Scientist: The target is 7,8-dihydroneopterin aldolase from Gammaproteobacteria.

Target sequence: MDKLQIAGLRVSAVIGVHAWERQLRQPLLIDLSLEMDATAAAASDQIDDALDYGAVARRVTELIETSSFQLIETLAESIASTVLDEFAPASITVKIDKPGAVPRAQGVSIEIKRS

Starting minibinder: GITVYQLAEIYVEYYHYDDEFLERVFRLIDERGGDLSPEEFARLLYDNFEMASFEMLAFRLEHMAAYYDAQQ

Backbone model:
């Protein structure tokens, strides 16, 4: 099974449990890895035979920008469900990094895989 | 608005730092004249307390300060 990866997608979201976080947009870094079969696209060289990674990125961006979850776990689950439902890859791995969530760390992240 | 001392208290409580940390922060604020913007406070913390990113620290402190200013 081949992998299509979207790495370092930068999106601002309302995310966090704390009162000061509920009305501000914080930067998140998103990595997506989709298992799929790239053979048909490679053989035809036709965009219609490929998984549309631009559309995936736009849809995931829209979802994150309109969300207001408290937990990065919940946001990751929502992204995974949406991508599976709308793009039907064999599987998706979602990683969300919340930079600066712990002052001495570069960020806190969650990584999930769903199929 | 809230003072930098009040912001420091909120920050220390939020991240569960101890009283020794807060006392050291207060001393550093005093050394700088006692009237720091959130960005200047972020610089103070970054320069003196092994913080990972000035940019993210400043971002979060600016928004934290703005939130608590609005609550007054």
């Amino acid at each position: 099974m081949d992998k299509l990866q979207i790495a370092g997608l930068r999106v601002s979201a309302v995310i966090g449990v704390h009162a000061w976080e509920r009305q501000l947009r914080q930067p998140l870094l998103i990595d997506l890895s989709l298992e799929m079969d790239a053979t048909a696209a490679a053989a035809s060289d036709q965009i219609d035979d490929a998984l549309d990674y631009g559309a995936v990125a736009r849809r995931v961006t829209e979802l994150i920008e309109t969300s207001s979850f408290q937990l990065i776990e919940t946001l990751a689950e929502s992204i995974a469900s949406t991508v599976l439902d709308e793009f039907a890859p064999a599987s998706i791995t979602v990683k969300i990094d919340k930079p600066g969530a712990v002052p001495r760390a570069q960020g806190v992240s969650i990584e999930i895989k769903r199929s | 608005g809230i003072t930098v001392y009040q912001l420091a208290e909120i920050y220390v409580e939020y991240y569960h730092y101890d009283d020794e940390f807060l006392e050291r922060v207060f001393r550093l604020i005093d050394e700088r004249g006692g009237d720091l913007s959130p960005e200047e406070f972020a610089r103070l913390l970054y320069d003196n307390f092994e913080m990972a990113s000035f940019e993210m620290l400043a971002f979060r402190l600016e928004h934290m300060a703005a939130y608590y200013d609005a609550q007054q």

All structures and binding outcomes here are computed, not measured.

Does mutating the binder's Met51 to Ala and Met64 to Arg sacrifice binding strength?

Colleague: Yes, predicted strength falls sharply. Met51 rests against the target's Pro103 and Met64 against its Trp20, and the variant cannot be placed reliably. Losing either nonpolar contact could be responsible.

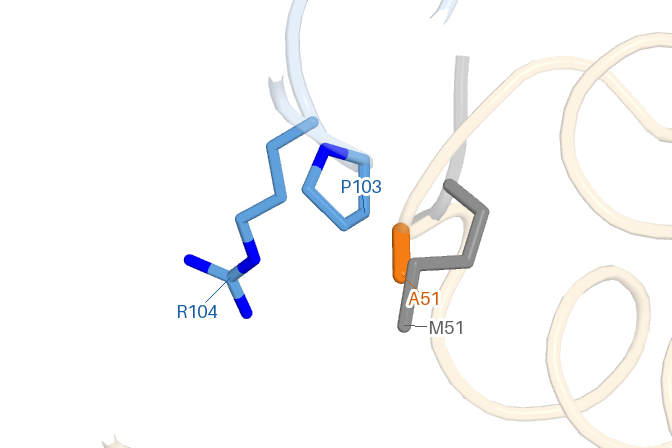
Met51 to Ala, overlaid on the parent's pose near target Pro103 and Arg104, with the old side chain gray, the new orange and target residues blue. In every panel, a dashed line is a polar contact in that particular model; the text follows the consensus of the predictions, so the two can differ.

Scientist: Do Phe26 to Tyr and Ala52 to Gly make the binder stick better?

Colleague: No, predicted binding worsens. Gly52 keeps the backbone hydrogen bond to target Pro103 but loses alanine's packing against Arg104, Ala105 and Gln106, and its bond to Gln106. That probably explains it, since position 26 makes no lasting contact.

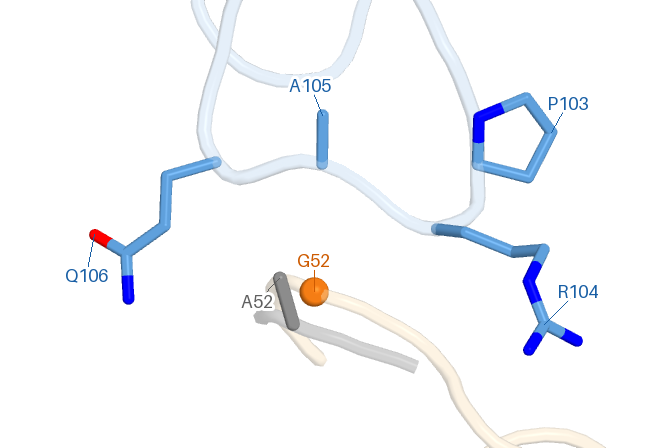
Ala52 to Gly beside target Pro103 through Gln106.

Scientist: Is the binder improved by Glu23 to Arg and Asp69 to Ser?

Colleague: It appears not; predicted binding hardly changes, so the parent stays. Neither position engages the target steadily, although binder Tyr68 gains contact with target Trp20.

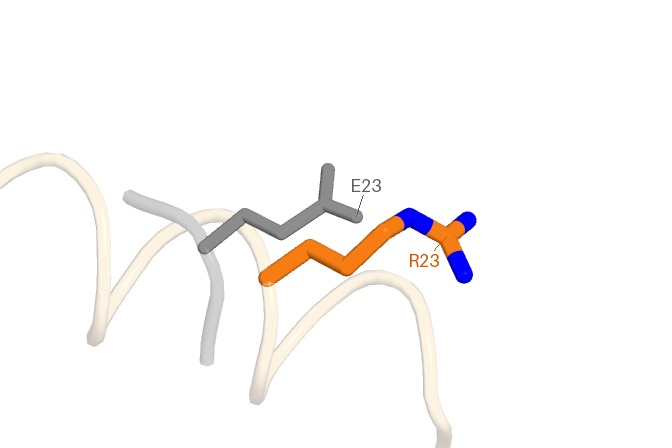
Glu23 to Arg, with no target residue nearby.

Scientist: Do Tyr14 to Phe and Ala52 to Ile sacrifice strength?

Colleague: Yes, modelled binding weakens. The parent's Tyr14 lies against target His18 and Trp20, but the variant's placement is uncertain. Isoleucine may crowd alanine's spot, though the lost hydroxyl could also matter.

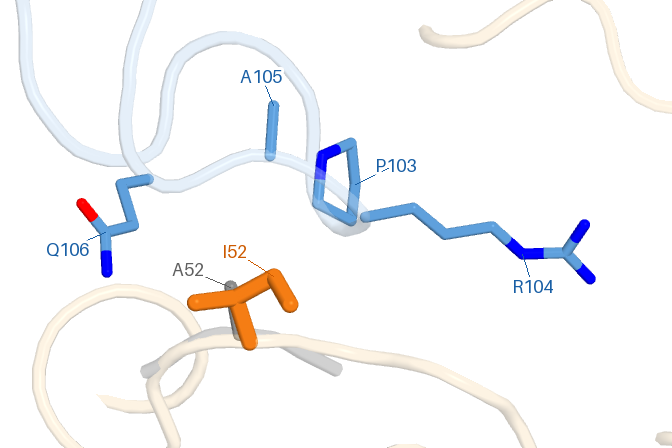
Ala52 to Ile beside target Pro103 through Gln106.

Scientist: Does Tyr14 to Asp make it stick better?

Colleague: Yes, predicted binding improves, and this becomes the parent. Asp14 still touches target His18 and trades packing against Trp20 for a hydrogen bond. A small acceptor seems to suit this spot better than an aromatic ring.

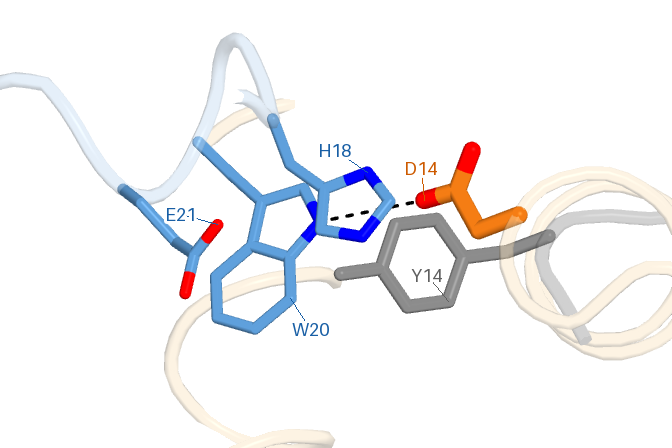
Tyr14 to Asp beside target His18, Trp20 and Glu21.

Scientist: Is it improved by Glu50 to Met?

Colleague: It appears not; computed binding is about level, and the parent stays. This loop residue gives up a salt bridge and merely grazes target Arg104, suggesting the bridge adds little.

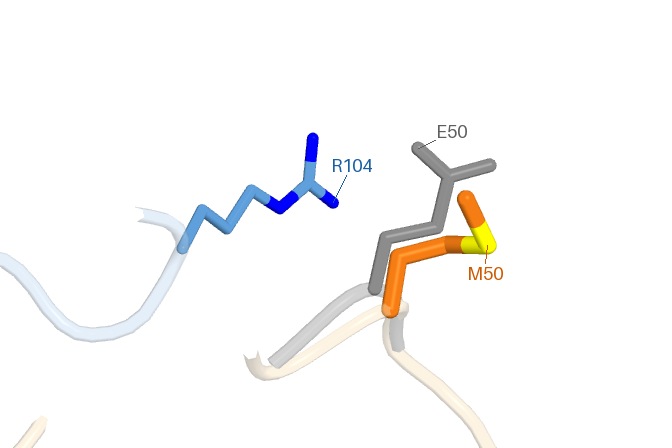
Glu50 to Met beside target Arg104.

Scientist: Do Tyr15 to Asn and Tyr67 to Val cost binding strength?

Colleague: Yes, the predicted loss is large. Tyr15 covers the target's Pro103 and Tyr67 its Ala19 and Trp20. With both rings gone, no dependable binding arrangement emerges, perhaps because the smaller side chains leave those surfaces exposed.

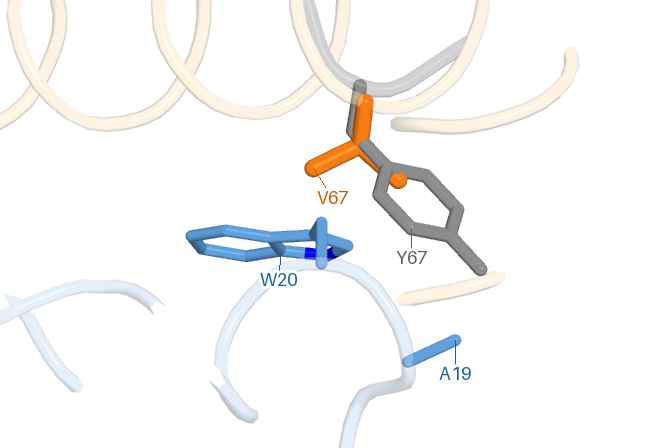
Tyr67 to Val, overlaid on the parent's pose near target Ala19 and Trp20.

Scientist: Do Ser53 to Asp and Arg60 to His help it stick?

Colleague: Yes, predicted binding improves greatly, and both carry forward. His60 keeps arginine's contacts with target Trp20 and Gly100 and its hydrogen bond to Gln26. It loses the Glu21 salt bridge and the bond to Gly100's backbone, but also removes a positive charge near target Lys98, which may relieve repulsion. Meanwhile, Asp53 brushes target Pro103 and Gln106, and binder Tyr68 reaches target Trp20. Neither mutation can take sole credit.

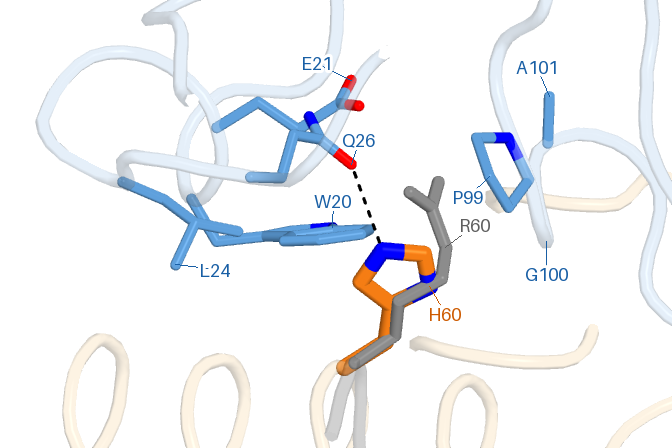
Arg60 to His among target Trp20, Glu21, Gln26 and Gly100.

Scientist: Is the binder improved by Tyr11 to Phe and His63 to Asn?

Colleague: It appears so; modelled binding strengthens, giving a new parent. Position 11 still meets the target's Pro103 and position 63 its Leu24, while binder Tyr68 slips from target Trp20. These contacts don't explain the gain.

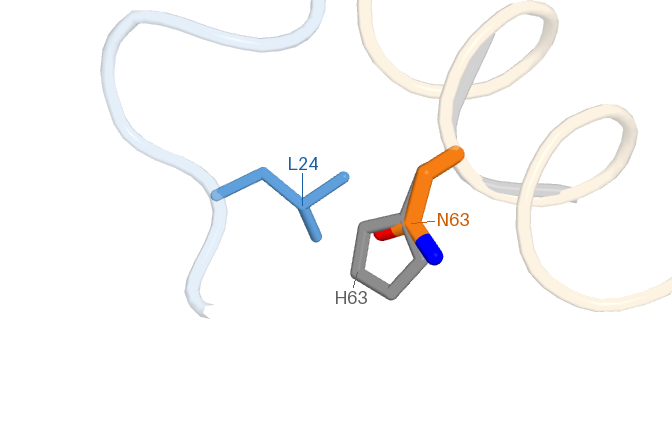
His63 to Asn beside target Leu24.

Scientist: Do Phe49 to Arg and Met64 to Leu sacrifice strength?

Colleague: Yes, predicted binding is far weaker. The parent's Phe49 hydrogen-bonds through backbone to the target's Arg104, and Met64 lies against its Trp20; the variant finds no convincing fit. Repulsion between arginines or leucine's branched shape could be at fault.

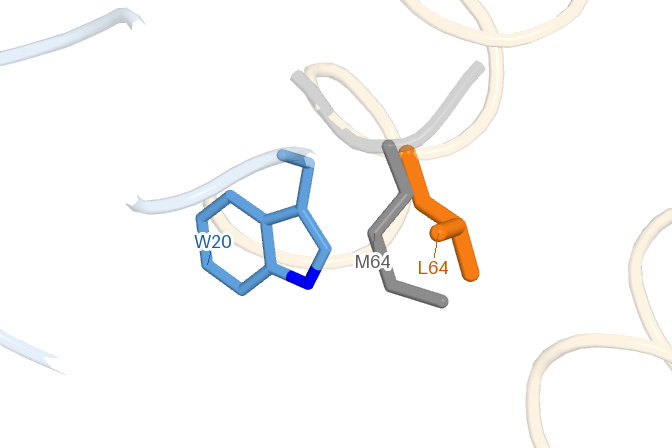
Met64 to Leu beside target Trp20.

Scientist: Do Asp14 to Tyr and Met56 to Asn make it stick better?

Colleague: No, computed binding is much worse. Tyr14 forfeits the hydrogen bond to target Trp20. Asn56 keeps target Pro99 and Gly100 but loses Pro27, while binder Phe59 shifts from target Gln26 to Pro27. Both mutations plausibly contribute.

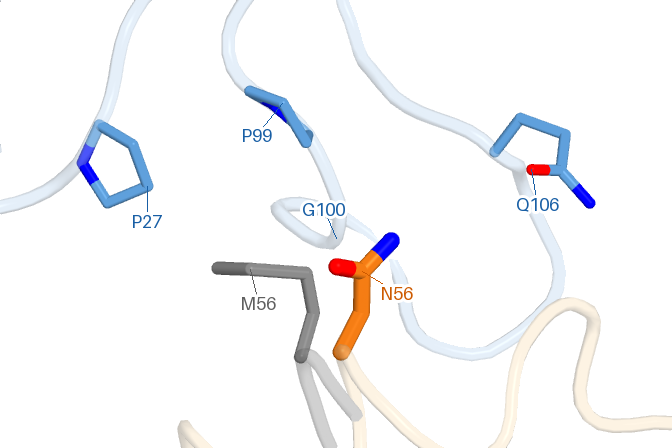
Met56 to Asn near target Pro27, Pro99 and Gly100.

Scientist: Is it improved by Glu50 to Val and Tyr68 to Phe?

Colleague: It appears not; predicted binding worsens. Val50 settles against target Arg104, which this parent's glutamate only skims. Phe68 still grazes target Trp20 but no longer Ala19. Such small shifts leave the cause unclear.

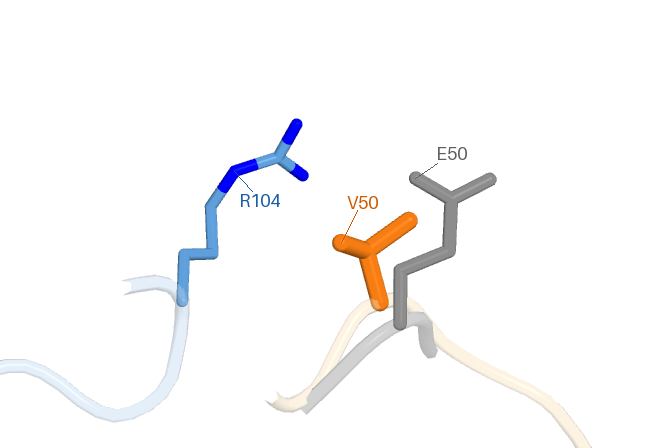
Glu50 to Val beside target Arg104.

Scientist: Does Glu50 to Asp sacrifice strength?

Colleague: No, predicted strength is preserved, though the parent stays. Asp50 turns a glancing contact with target Arg104 into a salt bridge, which again seems to count for little.

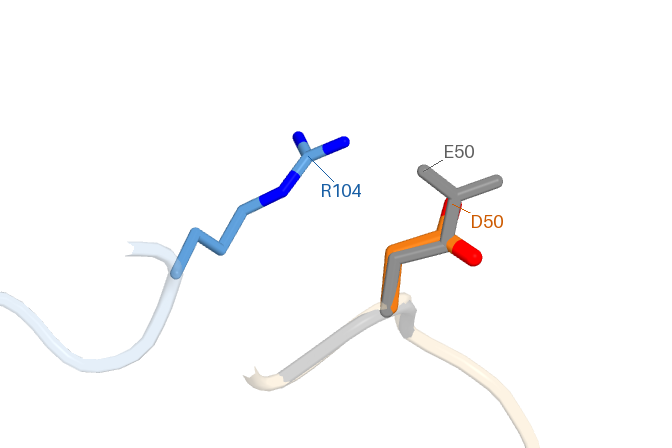
Glu50 to Asp beside target Arg104.

Scientist: Does Tyr15 to Gln help it stick?

Colleague: No, modelled binding worsens. Both side chains reach target Pro103, but an aromatic face probably fits the proline ring better than a flexible amide does.

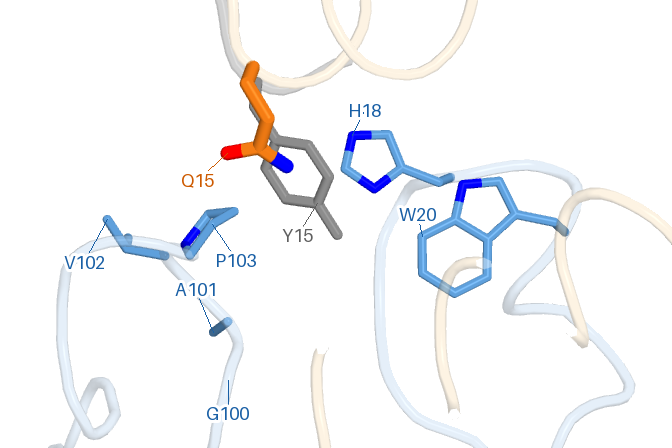
Tyr15 to Gln near target His18, Trp20 and Pro103.

Scientist: Is it improved by Asp53 to Gly and His60 to Met?

Colleague: It appears not; binding is expected to weaken. Met60 still touches target Trp20 and Gly100 but loses the Gln26 hydrogen bond, a plausible cost. Gly53 drops aspartate's faint contacts and may loosen the loop. Binder Met56 also loses target Gly100, while binder Phe59 gains target Pro27.

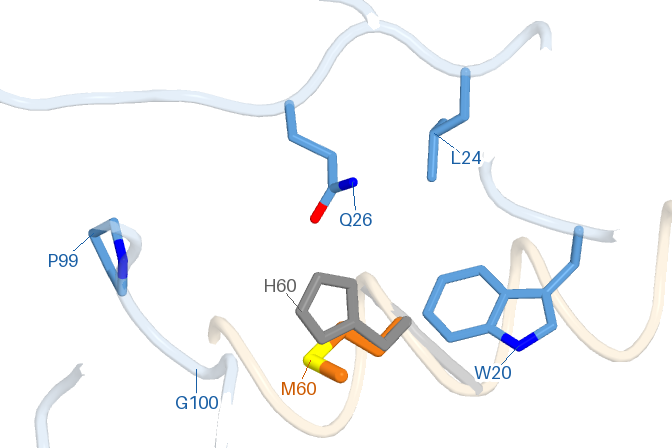
His60 to Met near target Trp20, Gln26 and Gly100.

Scientist: Do Asp14 to Tyr and Asn63 to Arg cost strength?

Colleague: Yes, predicted strength drops steeply. Position 14 again loses its hydrogen bond. Arg63 reaches target Trp20 as well as Leu24, possibly crowding its neighbours: binder Phe59 leaves target Leu24, and binder His60 loses its bond to target Gln26.

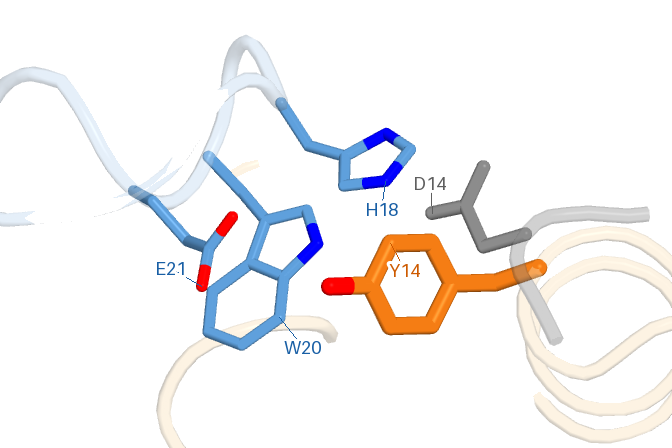
Asp14 to Tyr beside target His18, Trp20 and Glu21.

Scientist: Do Tyr15 to Trp and Met56 to Gln make it stick better?

Colleague: No, computed binding is far worse. Trp15 keeps target Pro103, adds His18 and Trp20, and hydrogen-bonds to Ala101's backbone. However, Gln56 loses target Pro27, and binder Phe59 loses target Gln26. Those losses may outweigh the gains, or tryptophan may itself fit poorly.

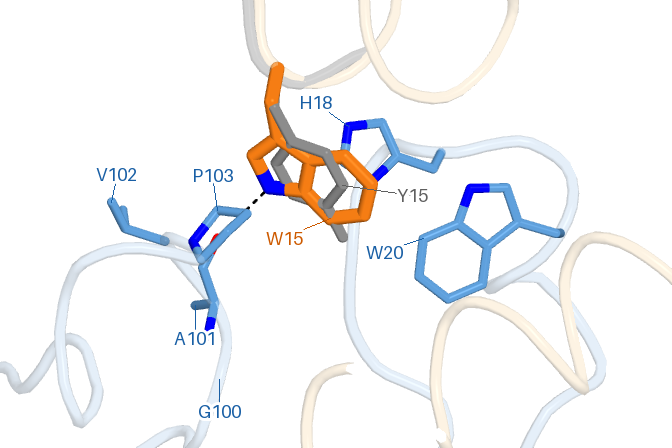
Tyr15 to Trp near target His18, Trp20, Ala101 and Pro103.

Scientist: Is it improved by Tyr15 to Asp and Met56 to Leu?

Colleague: It appears not; predicted binding worsens greatly. Asp15 still meets target Pro103, but without a ring. Leu56 misses target Pro27 despite being nonpolar, and binder Phe59 again loses target Gln26. Methionine's reach may matter, though every step replacing it includes another mutation.

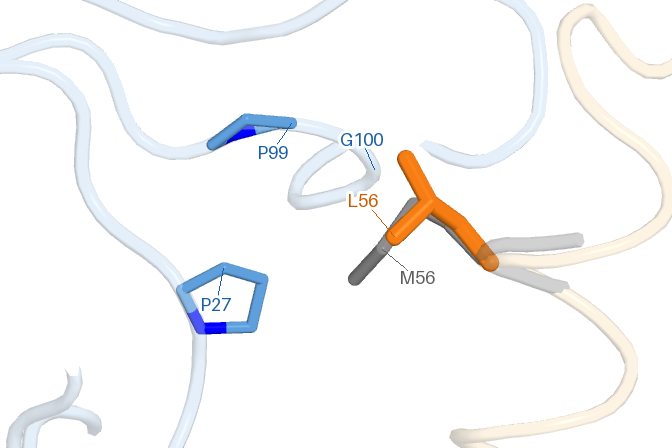
Met56 to Leu near target Pro27, Pro99 and Gly100.

Scientist: Which design is best overall?

Colleague: The one combining Tyr11 to Phe, Tyr14 to Asp, Ser53 to Asp, Arg60 to His and His63 to Asn. It is predicted to bind far better than the start, with a confidently modelled interface.

Final sequence: GITVYQLAEIFVEDYHYDDEFLERVFRLIDERGGDLSPEEFARLLYDNFEMADFEMLAFHLENMAAYYDAQQ

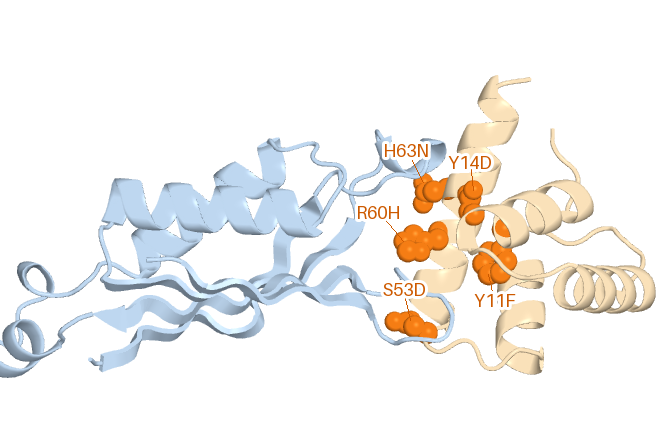
The final complex, with the target pale blue, the binder pale orange and side chains that differ from the start as orange spheres.

Scientist: What does this target want from a binder?

Colleague: The predictions favor nonpolar cover for its prolines and tryptophan. Binder Phe11, Tyr15 and Met51 surround target Pro103; binder Met56 spans target Pro27, Pro99 and Gly100; and binder Met64 and Tyr67 cover target Trp20. Binder Phe59 lies against target Leu24 and Gln26, and the small Ala52 fits along the target's Pro103 to Gln106 loop.

They also favor compact hydrogen-bonding side chains: Asp14 for target Trp20 and, alongside Asp53, His60 for target Gln26. A salt bridge from position 50 appears optional.

They argue against tyrosine at binder position 14 and glutamine at 15. Less certainly, because those mutations come in pairs, they discourage resizing Ala52, replacing Met56 or Met64, and placing arginine at 60 or 63.